Mutations in an 88-residue minibinder against a Novosphingobium CheY-like receiver domain

Target, a response regulator receiver domain protein (CheY-like) from Novosphingobium: MLYSADRCGNPVPVALPGAPTPRKGLIMRVLLVEDEPLLAMLLEENLVDLGHEPVGAAATVAQAMALIKEIDVDCALLDYSLGGADTSVPVARHLIHAGVPFCYLSGHSSLDDQVDAPRAPMLAKPVNTSALVQALENMDRLRLRANCRSGQGLQA

Starting binder: SLRAVIDTAKRSIAQMRRKKREEKAGAEAYSTMMSKLRVYIEILEDPLNAGDASEEEDERFIKRIKRQLMDAYIEYMEHLQRERRAAQ

Computed backbone of the complex, before any changes:
């Protein structure tokens, strides 16, 4: 027999006898690599509103790498440009090696012309909420698939 | 916290000044956003906020200000993109 709803008014899936993929209530620890403090703050607010945990906002590659060593990161949002000639590409390469999904943020319409950048989905700045939700859902699915397939705890 | 929002707005002004040298288009968008940030900082630094408000009042006020800053930032980026295209 399946539960139809709990008494707190929260419906539980009745049609899911033992094989649900519960997307609700899953909290990802999200790294932000963004050197614009206002955008970082607003993205953190959006992440919290969507039920996720921003684990830090790094303005530089060095700060991002330090956070990755200290905190478990489930996915990341990477501003492509970090000021001057610096980019987040070194962080992206590390995340690929670690099996951590990520998405670029860019003021440009596309990163297709960026020869050095690893491939990843891109969100144009300003980032709208529906695009952010979709990117987070995609990264959550990719993260869970990677952890399940590897079984070796690739996040070391 | 309210101080964290004020500090973020101030750091945003400083960062926008540094990035100005990298992006020449968008001078009007930049100037407009800088003016808005200064107004928000002035509002948040009003001495009436020096004391203790209830945690709920602070949270609602901070959340509303963050939303207003987010909307202003979105408008700024859209304005910047329009100026950038017009310069091409």
């Amino acid at each position: 027999m399946l539960y139809s709803a709990d008494r707190c008014g929260n419906p539980v899936p009745v049609a899911l006898p033992g094989a649900p993929t519960p997307r609700k209530g899953l909290i990802m620890r999200v790294l932000l690599v963004e050197d614009e403090p206002l955008l970082a703050m607003l993205l953190e607010e959006n992440l919290v509103d969507l039920g996720h945990e921003p684990v830090g906002a790094a303005a530089t590659v060095a700060q991002a790498m330090a956070l990755i060593k200290e905190i478990d990161v489930d996915c990341a949002l990477l501003d492509y440009s970090l000021g001057g000639a610096d980019t987040s590409v070194p962080v992206a390469r590390h995340l690929i090696h670690a099996g951590v999904p990520f998405c670029y943020l860019s003021g440009h319409s596309s990163l297709d012309d960026q020869v050095d950048a690893p491939r990843a989905p891109m969100l144009a700045k300003p980032v709208n909420t529906s695009a952010l939700v979709q990117a987070l859902e995609n990264m959550d699915r990719l993260r869970l698939r990677a952890n399940c397939r590897s079984g070796q705890g690739l996040q070391a | 916290s309210l101080r964290a929002v004020i500090d973020t707005a101030k750091r945003s002004i400083a960062q926008m000044r540094r990035k100005k040298r990298e992006e020449k288009a968008g001078a009007e968008a930049y100037s407009t956003m800088m003016s808005k940030l200064r107004v928000y900082i002035e509002i948040l630094e009003d001495p009436l906020n020096a004391g203790d408000a209830s945690e709920e009042e602070d949270e609602r006020f901070i959340k509303r200000i963050k939303r207003q800053l987010m909307d202003a930032y979105i408008e700024y980026m859209e304005h910047l993109q329009r100026e950038r295209r017009a310069a091409q």

The site centres on a helical stretch of the target, where Pro37, Leu38, Leu39, Met41 and Leu42 form a hydrophobic patch. Acidic residues flank it, with Asp35 and Glu36 in the preceding loop and Glu45 and Asp49 further along the helix, near Asn46. Target loops bearing His108, Ser109, Lys125 and Pro126 complete the surface. The starting binder meets the target through the first and third of its three helices. All complexes described here are computed models, and the binding outcomes drawn from them are predictions rather than measurements. Each mutant is made from, and compared with, the best design so far, called the incumbent.

(1) K19Q replaces binder Lys19, a helix 1 residue that forms a salt bridge with target Glu36. The mutant is superior by the score and becomes the incumbent. Gln19 makes no persistent contact, and binder Gln15 loses a hydrogen bond to target Asp35, although it is bonded to that residue's backbone in the new model. Binder Ser12 gains a hydrogen bond to the backbone of target Leu38, and binder Lys63 gains a salt bridge with target Glu45. Giving up the original salt bridge may let the binder settle more favorably across the site.

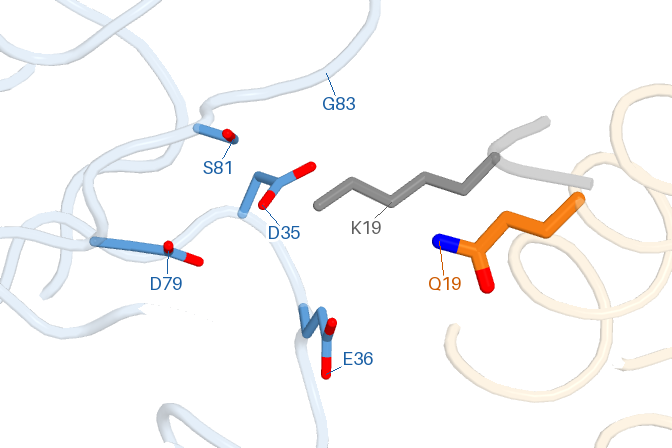
K19Q, with the old side chain in gray, the new one in orange, and target Asp35, Glu36, Asp79, Ser81 and Gly83 in blue. Throughout, dashed lines are the polar contacts of just the one model drawn; some don't hold up in repeat predictions, and the text doesn't count them.

(2) I74T alters binder helix 3, where Ile74 rests against target Pro126. By the score this mutant is far inferior, and it is discarded. The model cannot place it on the target with confidence, so no new contacts can be assigned. Threonine keeps the branched shape of isoleucine but is smaller and carries a hydroxyl, which probably makes it a poorer partner for the nonpolar proline ring.

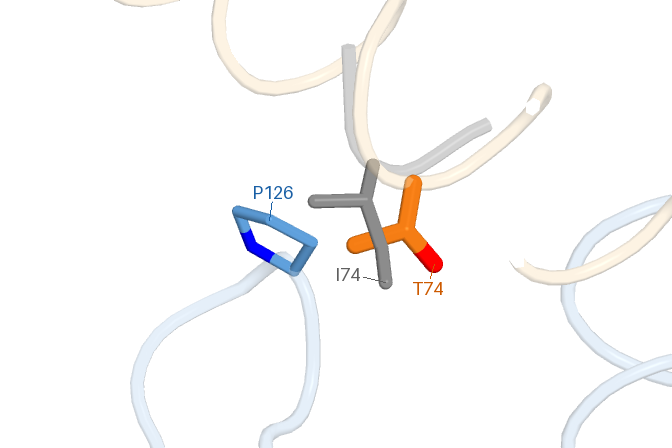
I74T beside target Pro126.

(3) K66R/I74V makes two conservative substitutions in helix 3. Binder Lys66 lies against target Met41 and Glu45, forming a salt bridge with the latter, while Ile74 meets target Pro126. The pair is far inferior by the score and is not kept. Arg66 pairs with target Glu45 and Asp49 but leaves Met41, and Val74 touches target Pro126 and Asn128. Some packing is gained elsewhere, yet binder Arg11, Ser12 and Gln15 lose, respectively, contact with target Pro37, the backbone hydrogen bond to Leu38 and contact with Glu36. A shift that loosens helix 1 may outweigh the added salt bridge, though neither mutation can be singled out.

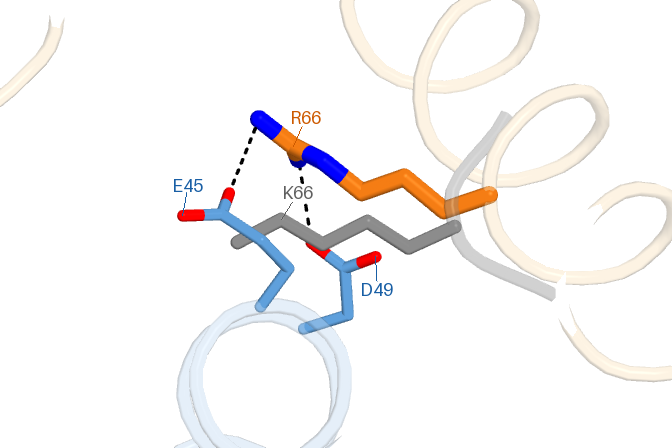
K66R near target Glu45 and Asp49, with the old binder superimposed on the new pose.

(4) M33R/L69Q changes two binder neighbors of target Leu38: Met33 in helix 2 grazes it, and Leu69 in helix 3 sits against it. The mutant proves far inferior by the score, leaving the incumbent in place. No reliable bound arrangement emerges. Both mutations bring polar groups toward a nonpolar target side chain, which plausibly spoils its burial, but their separate effects are unknown.

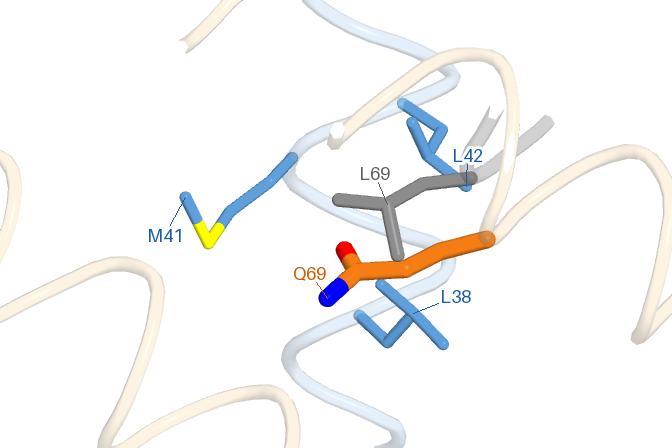
L69Q with target Leu38, Met41 and Leu42.

(5) E78D shortens binder Glu78, which contacts target Pro126 from helix 3, by one methylene. The result is far inferior by the score and is set aside. Its position on the target is uncertain. Because the charge is unchanged, the likely causes are reduced reach toward the proline or the lower helix propensity of aspartate, although this one contact hardly explains so large an effect.

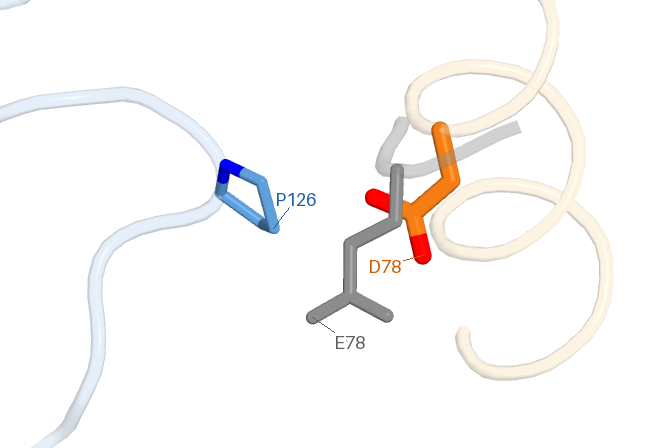
E78D beside target Pro126.

(6) Q15E/Q81E turns two binder amides into carboxylates. In the incumbent, Gln15 hydrogen-bonds to the backbone of target Asp35 and touches Glu36, while Gln81 in helix 3 leans on target His108. This mutant is far inferior by the score and is dropped. It yields no dependable complex. A charged glutamate cannot donate a hydrogen bond as glutamine does, and at position 15 it may be repelled by the target's acidic loop. A contribution from Q81E cannot be excluded.

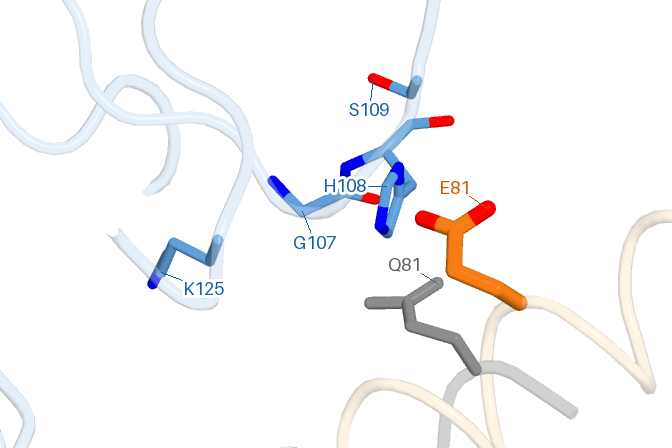
Q81E near target Gly107, His108, Ser109 and Lys125, with the mutant superimposed on the earlier design's pose.

(7) K66R/E78Q replaces binder Lys66, the partner of target Met41 and Glu45, together with binder Glu78, next to target Pro126. The score rates the mutant far inferior, so the incumbent stands. The binding mode is too uncertain for contacts to explain the result. Both mutants containing Arg66 fare badly, suggesting that the broad guanidinium group fits less well than lysine, but each carries a second mutation that could be responsible.

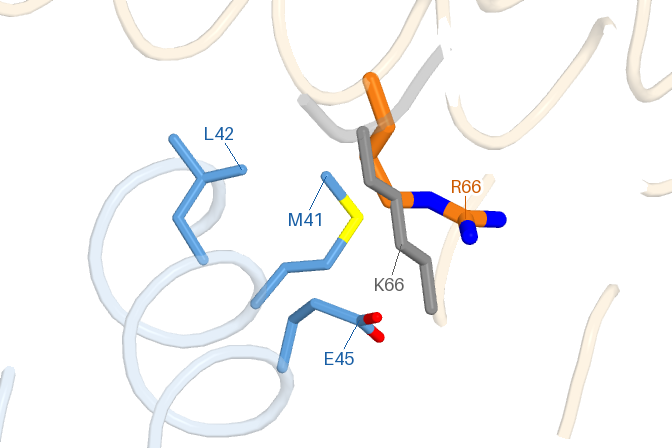
K66R near target Met41, Leu42 and Glu45, with the mutant overlaid on the earlier design's pose.

(8) L37I/Q81I introduces isoleucine at binder Leu37, a helix 2 residue that brushes target Leu38, and at Gln81, which contacts target His108. The mutant is far inferior by the score and is not carried forward. The model finds no convincing placement for it. Two β-branched side chains may disturb the packing of the helices, or position 81 may need a polar group beside the target's loops. The paired change cannot distinguish these possibilities.

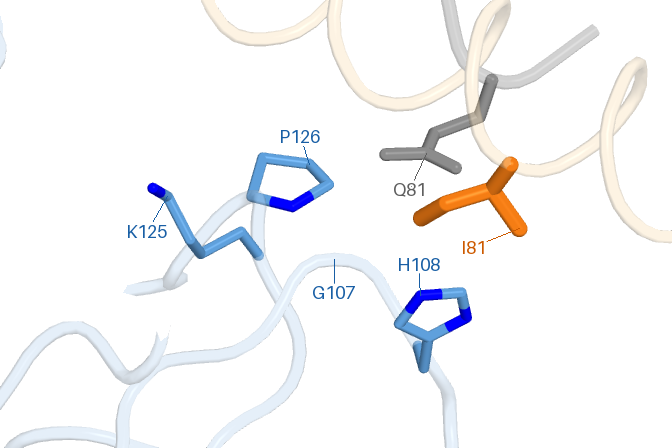
Q81I with target Gly107, His108, Lys125 and Pro126.

(9) L69A/I74Q substitutes two aliphatic residues of binder helix 3, Leu69 against target Leu38 and Ile74 against target Pro126. By the score the combination is far inferior, and it is rejected. No trustworthy interface is obtained. Alanine removes most of one nonpolar side chain and glutamine makes the other polar. Loss of hydrophobic packing is the likely cause, consistent with the earlier mutants at both positions.

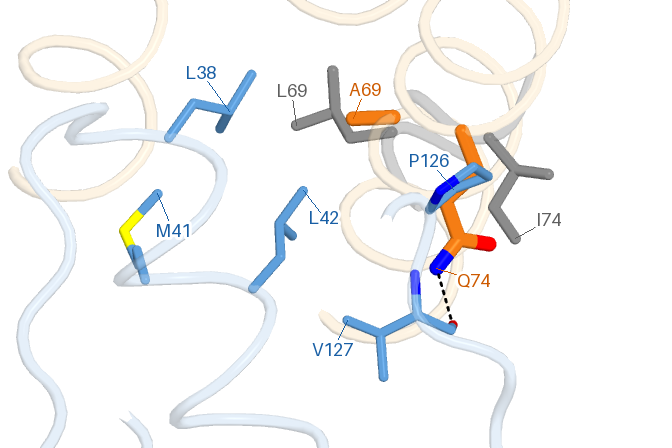
L69A/I74Q with target Leu38, Met41, Leu42, Pro126 and Val127.

(10) Y73K/M77Y changes successive turns of helix 3. Binder Tyr73 hydrogen-bonds to target Glu36 and lies across Leu38, Leu39 and Leu42, while binder Met77 contacts target Lys125 and Pro126. The mutant is far inferior by the score, and the incumbent is retained. Its bound orientation is unresolved. Lysine might pair with the target glutamate, but it would put a charge among three leucines in place of an aromatic ring. The bulkier Tyr77 may also crowd the target loop.

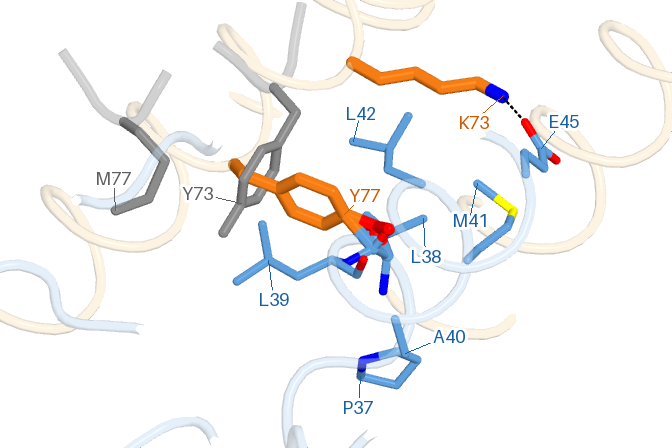
Y73K/M77Y with target Pro37, Leu38, Leu39, Met41, Leu42 and Glu45.

(11) A9L/Q81N enlarges binder Ala9, which has no persistent target contact from helix 1, and shortens Gln81, the neighbor of target His108. This mutant is superior by the score, and both mutations join K19Q in the incumbent. Leu9 lightly touches target Leu38 and Met41, and Asn81 only skims target His108 and Lys125. Binder Leu37 now makes firmer contact with target Leu38. Fuller enclosure of that leucine is a plausible explanation, with asparagine preserving an amide at the rim, but the gain cannot be assigned to either mutation alone.

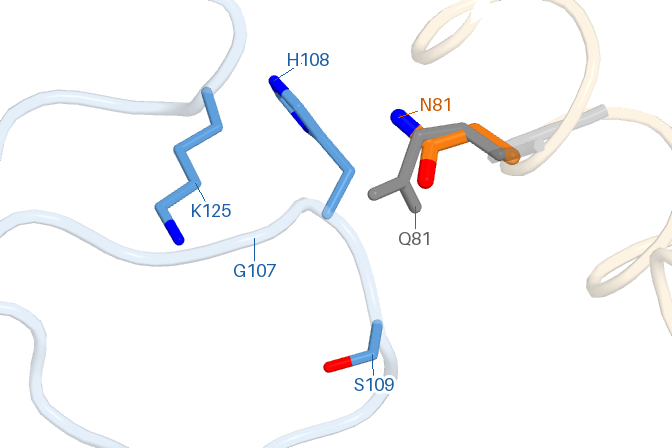
Q81N with target Gly107, His108, Ser109 and Lys125.

(12) T32D/P47A changes binder Thr32 in helix 2 and Pro47 in a loop, neither of which has a lasting contact with the target. The mutant is about equal by the score and is not adopted. Asp32 and Ala47 likewise stay clear of the target, which probably explains why the added charge and the loss of a proline matter so little.

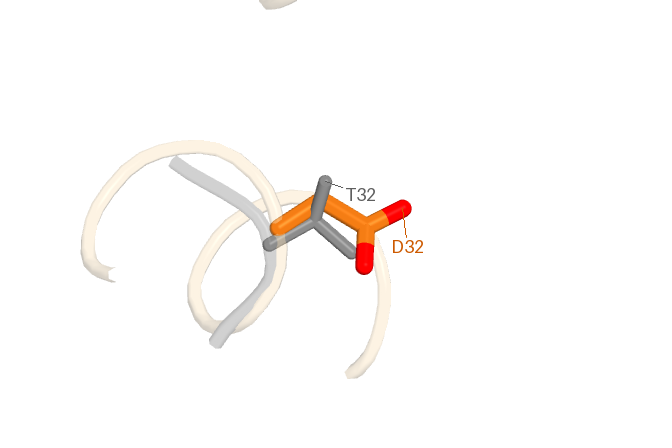
T32D, with no target residue close enough to be drawn.

(13) M77T places a smaller, branched residue at binder Met77, which in the current incumbent contacts target Pro126. The score is essentially unchanged, and the incumbent keeps methionine. Thr77 touches both Lys125 and Pro126 of the target. A short side chain apparently reaches this loop well enough, so threonine is tolerated here although it is costly at position 74, one helical turn away.

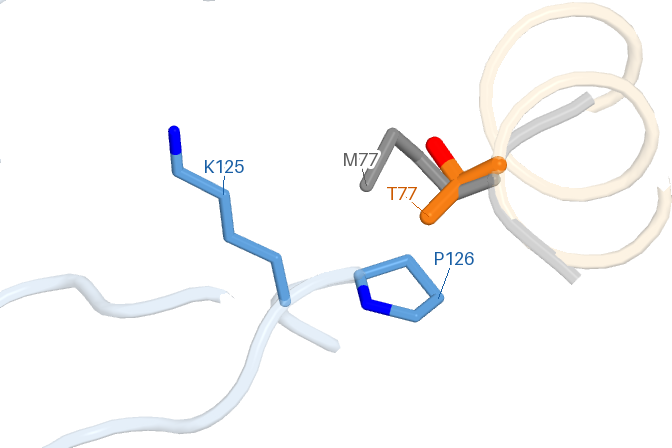
M77T beside target Lys125 and Pro126.

(14) A72L adds nonpolar bulk at binder Ala72, which adjoins Tyr73 in helix 3 but makes no stable target contact. Mutant and incumbent are comparable by the score, and the mutation is left out. Leu72 does not engage the target either. Extra hydrophobic surface seems to offer little where it does not meet the site, even on an interface helix.

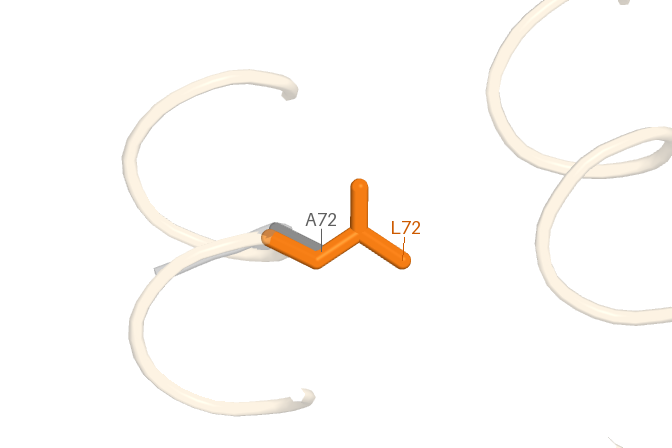
A72L, with no target residue near enough to appear.

(15) S12R/Q15E replaces two binder residues of helix 1 that hydrogen-bond to the target backbone, Ser12 at Leu38 and Gln15 at Asp35. The mutant is far inferior by the score and does not displace the incumbent. Arg12 forms a salt bridge with target Glu36 and lies against Leu38, whereas Glu15 has no persistent contact. Binder Thr8 gains contact with target Leu38, and binder Arg11 loses target Pro37. The new ion pair probably fails to repay two lost backbone hydrogen bonds. Repulsion of Glu15 by the acidic loop would also fit mutant 6, although Q15E is never tested alone.

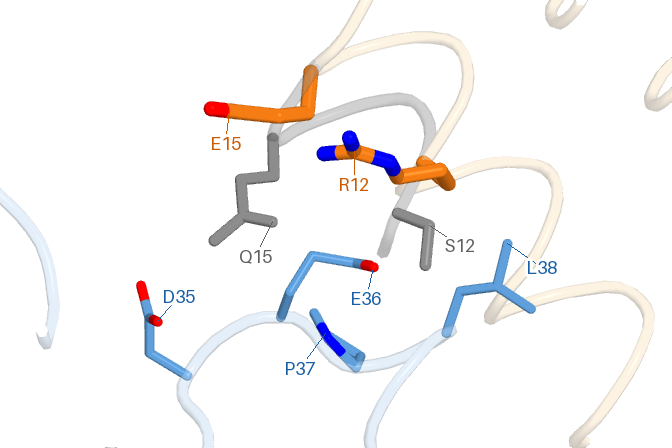
S12R/Q15E with target Asp35, Glu36, Pro37 and Leu38.

The best design overall is mutant 11, which carries A9L/K19Q/Q81N. It is far superior to the starting binder by the score, and its interface is predicted with confidence.

Final binder: SLRAVIDTLKRSIAQMRRQKREEKAGAEAYSTMMSKLRVYIEILEDPLNAGDASEEEDERFIKRIKRQLMDAYIEYMEHLNRERRAAQ

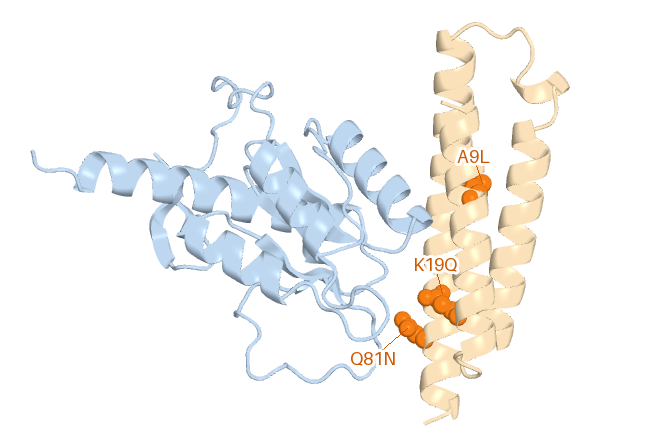
The whole final complex, with the target in pale blue, the binder in pale orange, and the side chains changed by A9L/K19Q/Q81N as orange spheres.

The predictions favor a binder that covers the target's hydrophobic patch with nonpolar surface. Binder Tyr73 spans target Leu38, Leu39 and Leu42 while hydrogen-bonding to Glu36. Around it, binder Met70 covers target Leu42, binder Leu37 meets target Leu38, and binder Val5 and Thr8 contact target Met41. Leucine is also favored at binder positions 9 and 69, on the evidence of paired mutations. Near target Pro126, the models prefer isoleucine at binder position 74 and glutamate over aspartate at 78, although Glu78 is not among the final design's steady contacts. Position 77 accepts methionine or threonine, and a neutral amide appears to suit position 81.

The two acidic flanks appear to want different partners. Target Glu45 and Asp49 take salt bridges from the basic cluster of binder Lys63, Lys66 and Arg67. Near target Asp35 and Glu36, the predictions favor neutral polar binder residues, with Ser12 and Gln15 bonding to the target backbone and glutamine in place of lysine at 19. They weigh against an acid at position 15, polar replacements around target Leu38, smaller or polar residues at 74 and possibly arginine at 66, though most of these come from double mutants. An additional salt bridge brings no predicted benefit in the mutants that also lose helix 1's hydrogen bonds to the target backbone.